Scientist: A cysteine sits in a loop at this site, right beside the start of a helix. The target is an archaeal NifU family SUF system FeS assembly protein, and the design is a 94-residue minibinder.

Target sequence: MDKTLIRELLADHSQNPRNYGTLTDPDIEHETSNPQCVGPTHPEGDEIAVTVKLSDEKPPVVETVQFTGRGCTLSQATASLLTEQMIGTPATDIVEWDSETLEDLVGMDLTPSRLRCAELALVAFRNAVEDR

Starting binder: GKSKIDLYLDFLDDYLKKNLGGVDESDFPSPEEFDEMDLSDEMEDAFWDFLDLFIYSEEPIPDEKMDKTLKKLSEEEKKLSIVEFKRFLRRLEQ

A model of the two together, with the target as the first chain:
Amino acid sequence: MDKTLIRELLADHSQNPRNYGTLTDPDIEHETSNPQCVGPTHPEGDEIAVTVKLSDEKPPVVETVQFTGRGCTLSQATASLLTEQMIGTPATDIVEWDSETLEDLVGMDLTPSRLRCAELALVAFRNAVEDR
Amino acid sequence: GKSKIDLYLDFLDDYLKKNLGGVDESDFPSPEEFDEMDLSDEMEDAFWDFLDLFIYSEEPIPDEKMDKTLKKLSEEEKKLSIVEFKRFLRRLEQ
Repeated sequence: MDKTLIRELLADHSQNPRNYGTLTDPDIEHETSNPQCVGPTHPEGDEIAVTVKLSDEKPPVVETVQFTGRGCTLSQATASLLTEQMIGTPATDIVEWDSETLEDLVGMDLTPSRLRCAELALVAFRNAVEDR
Repeated sequence: GKSKIDLYLDFLDDYLKKNLGGVDESDFPSPEEFDEMDLSDEMEDAFWDFLDLFIYSEEPIPDEKMDKTLKKLSEEEKKLSIVEFKRFLRRLEQ
């Protein structure tokens, strides 16, 4: 895999996030933070909030998802990439996604500390599903 | 004025010259050779910190932020990491 192309993709998603915003009248929502996910410009940690509209199907499928947040490049880029993959996927499948899913999505191995940054939108989604 | 990328490339050149004795980029692995390398965890972490600095920092970047970003790297790893980030930035302009 070309490291430069992957990094350019991630930089683009950080600067031009897809699905950025807050849905009005979402079916599920959650805000998650991680004070351990820090960087040289963001020493207080990261925050991601997700809002989701679900289908009437069983199991429910993600129709629309948006996120907002503040944080390091990696957390923002992965939130952008994850939300693109969530649309059209059953919520019950998404809650099973793990660190290997995240590494496959970004096309590179991540250190344990970087996995904490990359997972934030997924953790927010899982919590949103668990809350109802 | 200069683009944000050009300003950051100038900063990286100045940092290299001032703190690491300068580099000749031809002495370092080519982009193709770099793509084949197994990078240490510390070098991967440095890339993300460079990207954060590039995207979010106000100009000028203090040397202390670069020093902190690079502190876990050997001198050769510091030079390689900066050379590769400069190459990355130049590609973003294309």

What kind of evidence do we have for the edits?

Colleague: Every structure and outcome here is a model's prediction, untested by experiment.

Scientist: The first step changes Ile55 to Leu in the binder's third helix, where isoleucine rests against the target's Gln15. What happens?

Colleague: Predicted binding is far stronger, and this becomes the incumbent, the design that later edits build on. Leucine keeps that contact and reaches the target's Thr73, while nearby binder contacts rearrange. Moving the side chain's branch away from the backbone probably improves the fit.

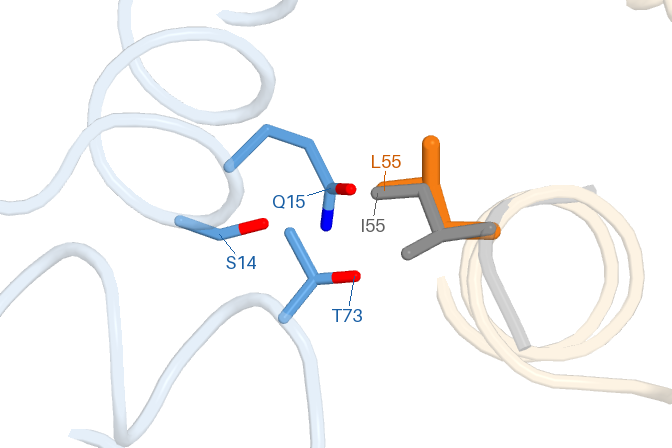
Ile55 to Leu, with the old side chain gray, the new one orange, and target residues Ser14, Gln15 and Thr73 blue. Dashes in these pictures mark polar contacts in a single prediction; a bond that most other predictions lack is treated as absent in the text.

Scientist: Next come Asp52 to Glu and Lys65 to Gln. The aspartate touches target Cys72 and hydrogen-bonds to Thr73; the lysine, in helix four, bonds to the backbone of target Pro40.

Colleague: The pair scores below the incumbent. Glu52 trades the Thr73 bonds for bonds to target Thr41 and His42, and Gln65 only grazes Pro40. The longer acid may overshoot its old partner, but either edit could be responsible.

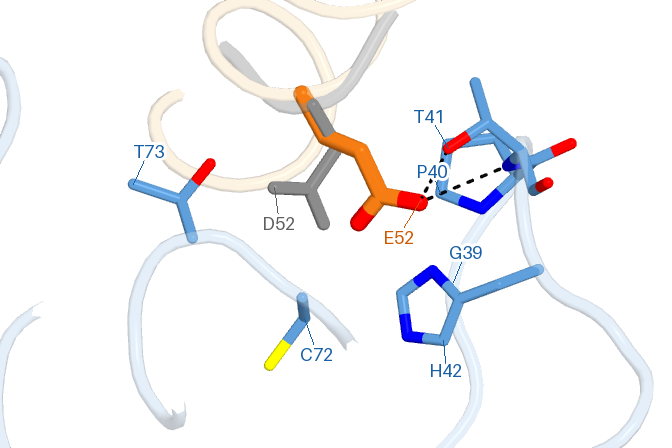
Asp52 to Glu beside target Gly39, Pro40, Thr41, His42, Cys72 and Thr73.

Scientist: What about Leu55 to Asn with Tyr56 to Leu? On the target, the leucine contacts Gln15 and Thr73, while the tyrosine bonds to Ser14 and lies against Thr41, His42 and Cys72.

Colleague: Predicted affinity falls sharply. Asn55 hydrogen-bonds to leucine's old partners, but Leu56 retains only Thr41. Losing both nonpolar packing and the ring's reach is a plausible cause, though the effects can't be separated.

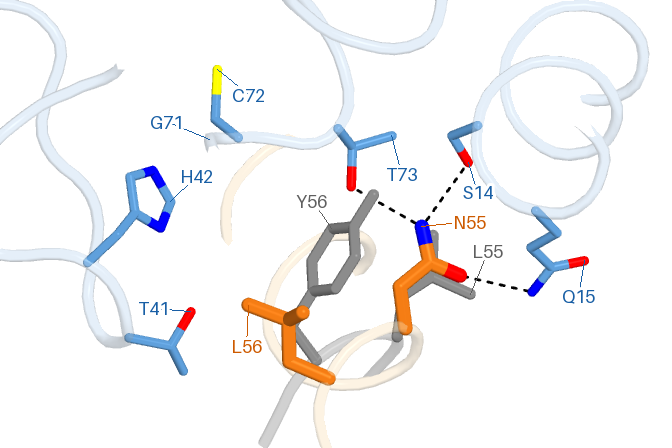
Leu55 to Asn and Tyr56 to Leu near target Ser14, Gln15, Thr41, His42, Cys72 and Thr73.

Scientist: And Arg87 to Lys, in binder helix five? The arginine has no lasting contact with the target.

Colleague: That scores above the incumbent and is carried forward. Lysine makes no lasting contact either, so the contacts don't explain the gain.

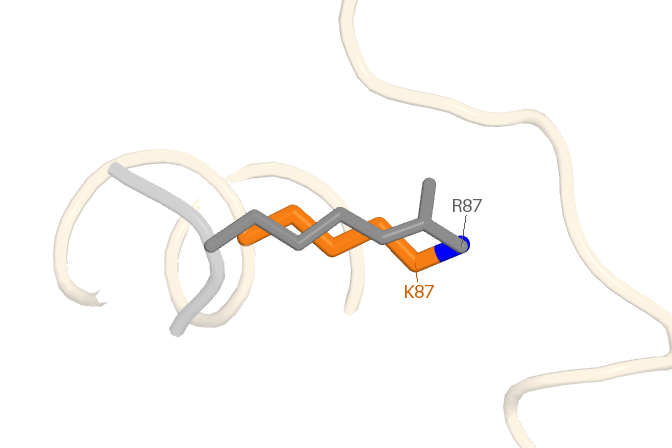
Arg87 to Lys, with no target residue near enough to draw.

Scientist: Met66 to Ile, in helix four, also replaces a binder residue without a stable target partner. How does it fare?

Colleague: Predicted binding is weaker. Isoleucine finds no partner, and its neighbour Lys65 loses the bond to target Pro40. A side chain branched near the backbone may unsettle this helix.

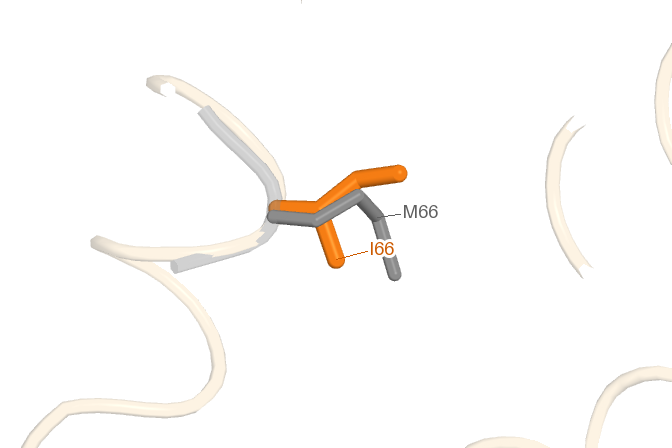
Met66 to Ile, with no target residue within drawing range.

Scientist: Now Asp35 to Glu, in helix two, with Leu55 to Ile. The aspartate touches target Lys3, bonds to Thr4 and sits near the like-charged Asp2. The leucine now contacts target Ala11 and Gln15.

Colleague: This step scores below the incumbent. Glu35 loses Lys3 and the bond to Thr4's backbone, while Ile55 exchanges Ala11 for target Thr73. Both edits preserve chemistry, so the shape of one or both is probably at fault.

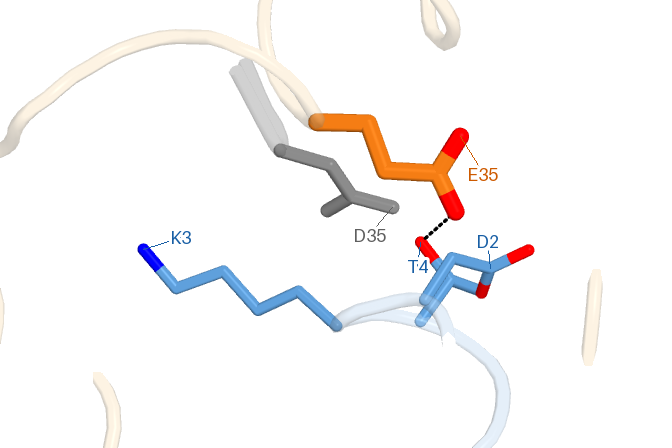
Asp35 to Glu beside target Asp2, Lys3 and Thr4.

Scientist: What does Thr69 to Val do? In helix four, the threonine just brushes target Pro40.

Colleague: Predicted affinity is about unchanged, so threonine stays. Valine sits more fully against the proline, but that small nonpolar contact apparently adds little.

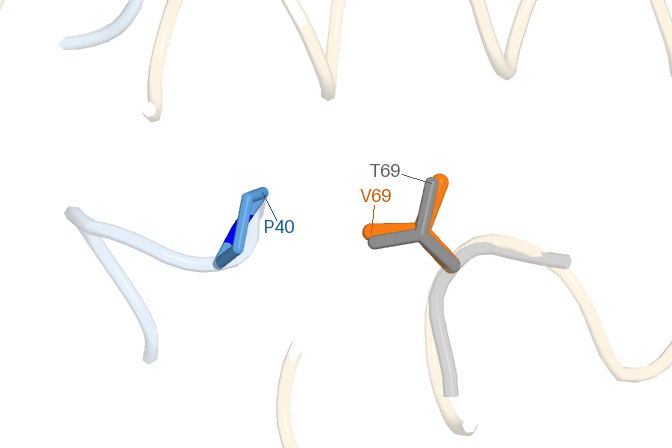
Thr69 to Val beside target Pro40.

Scientist: And Ser30 to Thr, at a binder loop position with no persistent target contact?

Colleague: It scores about level and isn't kept. Threonine doesn't engage the target either, and the loop seems to tolerate its extra methyl group.

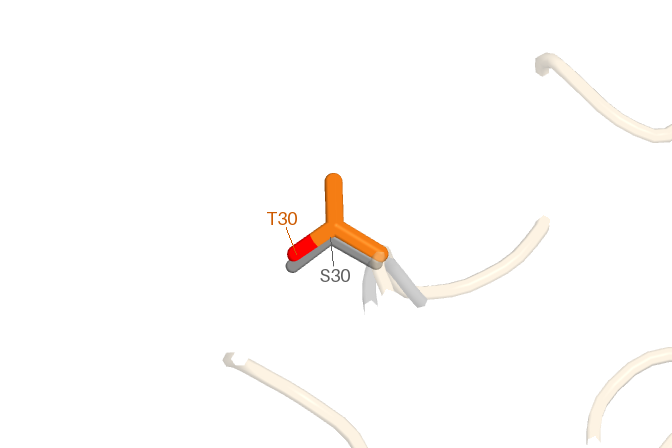
Ser30 to Thr, with no target residue close enough to show.

Scientist: Then Phe88 to Pro, in helix five. The ring lies against target Thr4, Arg7 and Glu8.

Colleague: Predicted binding is much weaker. Proline touches the same residues, but binder Asp35 loses its bonds to Thr4. Proline offers less surface and lacks the backbone hydrogen that a helix uses for bonding, so it probably distorts this region.

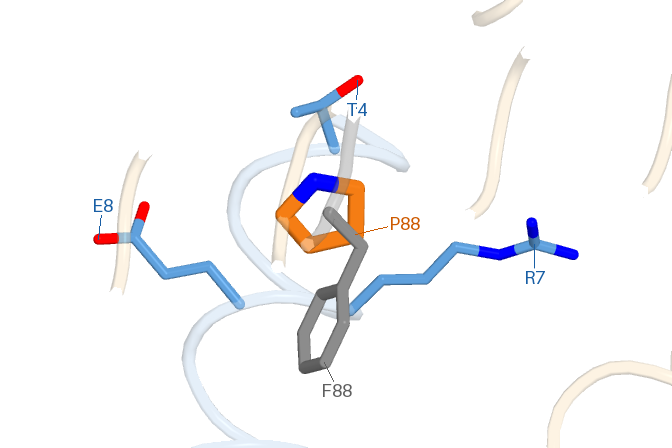
Phe88 to Pro near target Thr4, Arg7 and Glu8, with the old binder overlaid on the new pose.

Scientist: How about Leu55 to Met, starting from leucine's contacts with target Ala11 and Gln15?

Colleague: Predicted affinity falls. Methionine keeps Gln15 but touches target Ser14 in place of Ala11. Its longer, flexible chain may fit this spot less snugly.

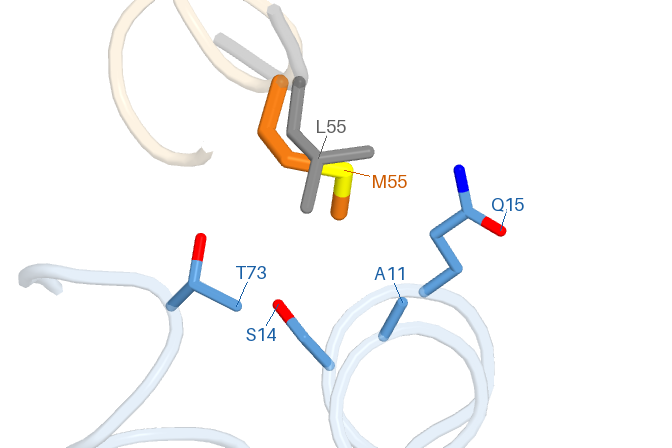
Leu55 to Met among target Ala11, Ser14, Gln15 and Thr73.

Scientist: The next step pairs Asp27 to Asn with Pro31 to Leu. The aspartate, in a loop, has no regular target partner; the proline, in helix two, grazes target Thr4.

Colleague: Predicted affinity rises, and both edits join the incumbent. Asn27 still has no partner, and Leu31 still only grazes Thr4. However, binder Asp35 now bonds to the backbone of target Met1 and no longer sits near Asp2's negative charge. Helix two may settle more favorably, though neither edit can take sole credit.

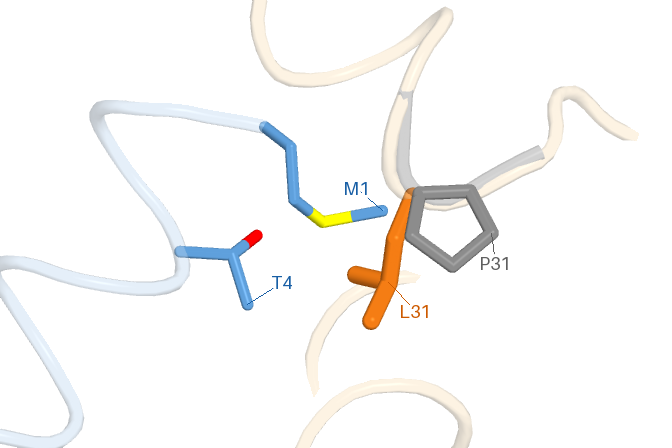
Pro31 to Leu near target Met1 and Thr4.

Scientist: What follows from Asp41 to Tyr, in helix three, where the aspartate touches target Thr111?

Colleague: Predicted binding holds about steady, and aspartate stays. Tyrosine adds target Pro112, while binder Asp35 loses Met1 and is near Asp2 again. The gain and loss may cancel.

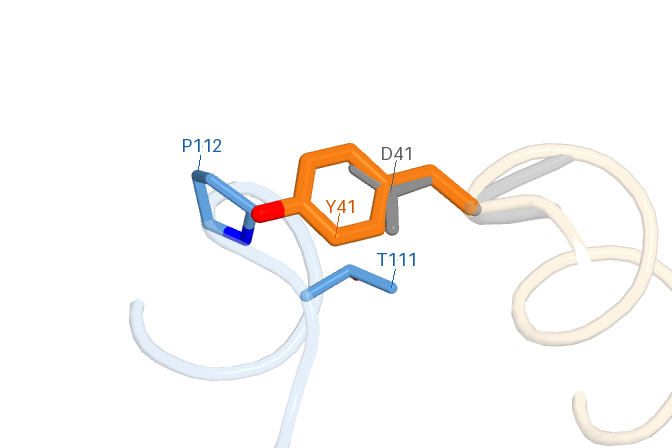
Asp41 to Tyr beside target Thr111 and Pro112.

Scientist: Consider Glu32 to Asp with Asp45 to Gly. Glu32, in helix two, touches target Met1. Asp45, in helix three, hydrogen-bonds to target Thr111 and forms a salt bridge with Arg114.

Colleague: Together they score below the incumbent. Asp32 sits near the like-charged target Asp2, and Gly45 keeps only a backbone bond to Arg114. Repulsion, the missing salt bridge and glycine's flexibility could each contribute.

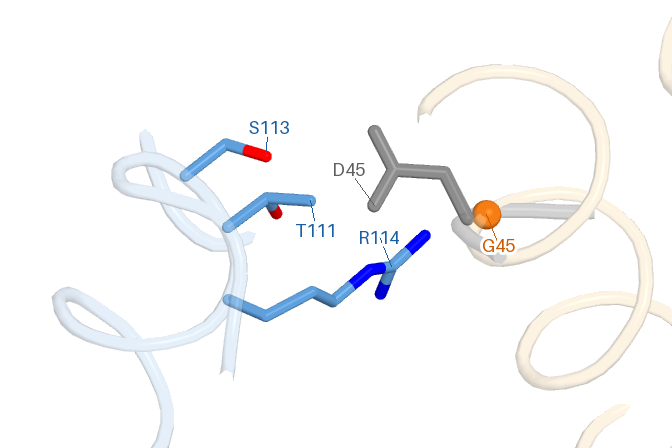
Asp45 to Gly beside target Thr111, Ser113 and Arg114.

Scientist: And Leu31 to Asp with Leu55 to Ile? The first leucine skims target Thr4, and the second meets target Ala11 and Gln15.

Colleague: Predicted affinity falls steeply. Asp31 has no lasting contact, Ile55 keeps only Gln15, and binder Asp35 loses its bond to target Met1. Another acid may disturb the already acidic second helix, but the isoleucine could share the blame.

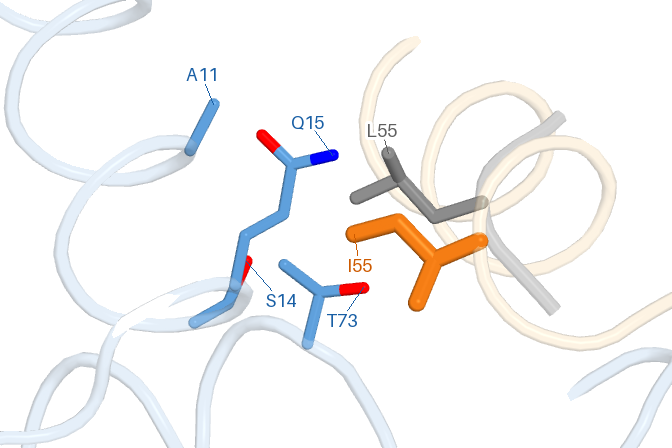
Leu55 to Ile among target Ala11, Ser14, Gln15 and Thr73.

Scientist: Suppose Leu55 to Ile comes with Leu51 to Met instead. Leu55 has the same partners as before, and Leu51, a helical turn away, touches target Thr73.

Colleague: That scores about the same, and the incumbent stands. Met51 adds target Ala11, while Ile55 contacts Gln15 and Thr73. Methionine may compensate by covering the alanine that isoleucine leaves.

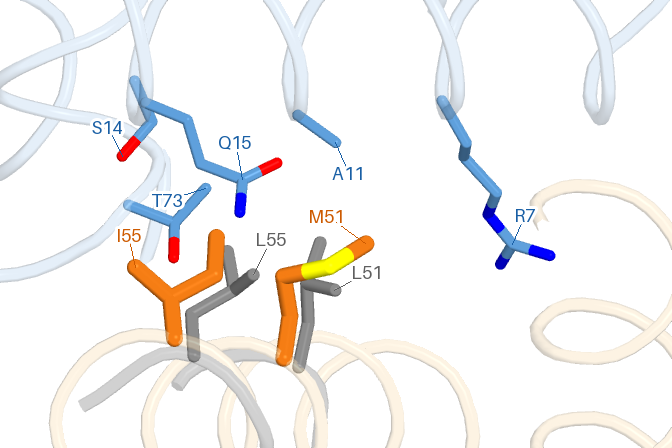
Leu51 to Met and Leu55 to Ile near target Arg7, Ala11, Ser14, Gln15 and Thr73.

Scientist: What about Leu31 to Pro with Leu92 to Met? Leu31 lightly touches target Thr4, and Leu92, in helix five, leans on target Glu8.

Colleague: Predicted binding is weaker. Both replacements keep those contacts, but binder Asp35 loses target Met1 and is near Asp2 again. That suggests position 31 influences how helix two sits, although Met92 may also matter.

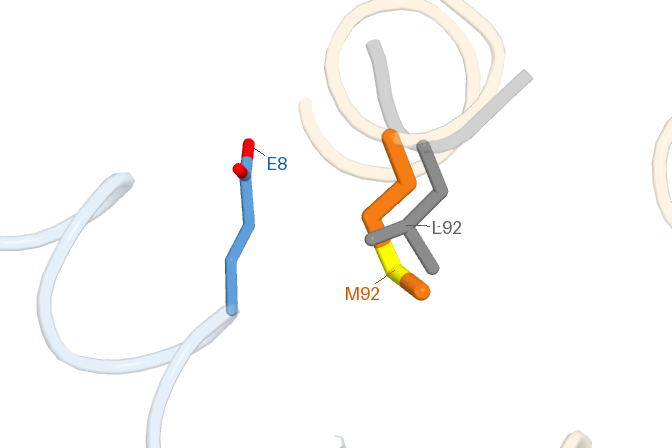
Leu92 to Met beside target Glu8.

Scientist: Now Asp52 to Ser. The aspartate touches target Cys72 and bonds to both the backbone and side chain of Thr73.

Colleague: Predicted affinity hardly moves, so aspartate remains. Serine preserves all of those contacts, suggesting that a short hydrogen-bonding side chain matters more here than charge.

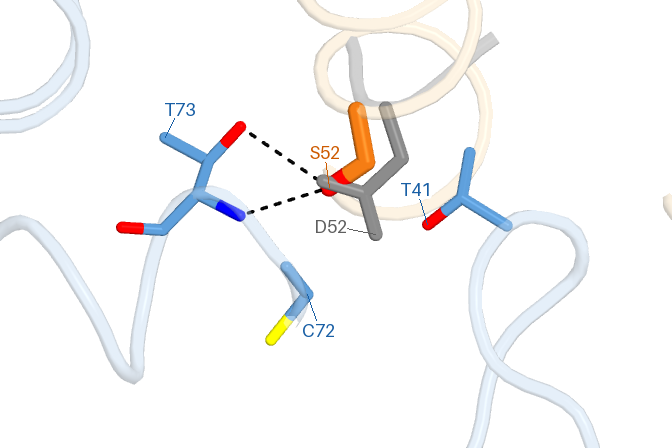
Asp52 to Ser beside target Thr41, Cys72 and Thr73.

Scientist: And Leu31 to Thr by itself, given leucine's glancing contact with target Thr4?

Colleague: It scores far below the incumbent. Threonine sits more firmly against Thr4, yet binder Asp35 loses target Met1 and presses on Asp2. Leucine favors a helix more than threonine, aspartate or proline generally do, which may help position this segment. The contacts alone don't explain so large a fall, since a similar Asp35 shift accompanies Tyr41 without a net cost.

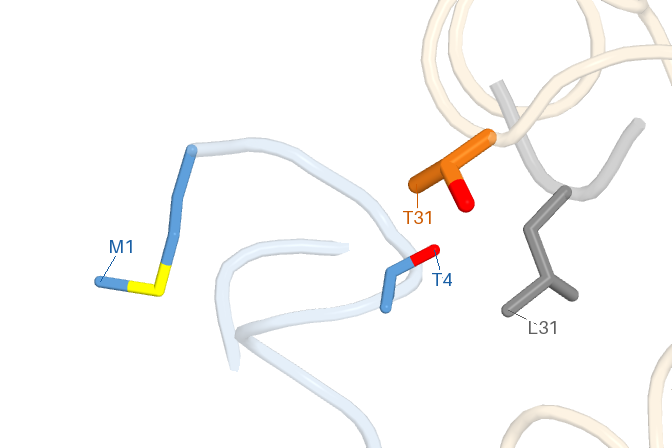
Leu31 to Thr near target Met1 and Thr4.

Scientist: Which design comes out best overall?

Colleague: The one carrying Ile55 to Leu, Arg87 to Lys, Asp27 to Asn and Pro31 to Leu. Its predicted binding is far stronger than the starting design's, and its interface is modelled with confidence.

Final binder: GKSKIDLYLDFLDDYLKKNLGGVDESNFPSLEEFDEMDLSDEMEDAFWDFLDLFLYSEEPIPDEKMDKTLKKLSEEEKKLSIVEFKKFLRRLEQ

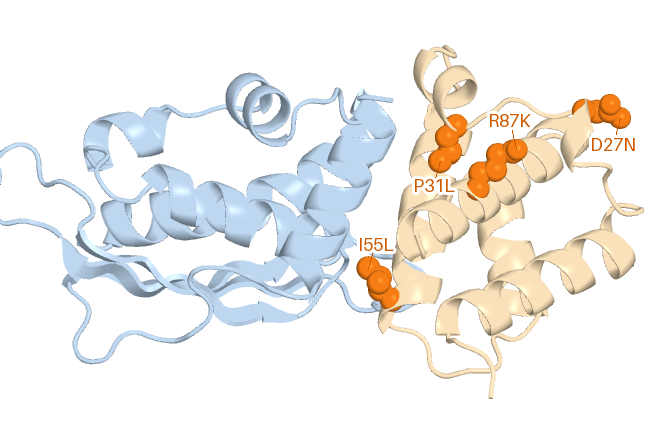
The whole final complex, with the target pale blue, the binder pale orange, and side chains that differ from the start as orange spheres.

Scientist: So what does this target want from a binder?

Colleague: The predictions favor a central helix with a nonpolar face bordered by acids. Binder Trp48 lies against target Leu10, Leu74 and Met108, although no step varies it. Binder Glu44 pairs with target Lys3 and Arg7, and binder Asp45 and Asp49 with target Arg114. Further along, the predictions favor a short hydrogen-bonding residue at 52, aspartate or serine, for target Thr73, and leucine at 55 over target Ala11 and Gln15. Isoleucine there keeps pace only alongside Met51.

Around that core, they favor keeping the binder's aromatic Tyr56 and Phe88, with Asp35 bonding to the start of the target chain. They also favor Leu31 and Lys87 despite little direct contact. They argue against proline at 88, threonine at 31, methionine at 55 and isoleucine at 66. Less certainly, because those edits come in pairs, they discourage lengthening the acids at 35 and 52 or removing the side chain at 45.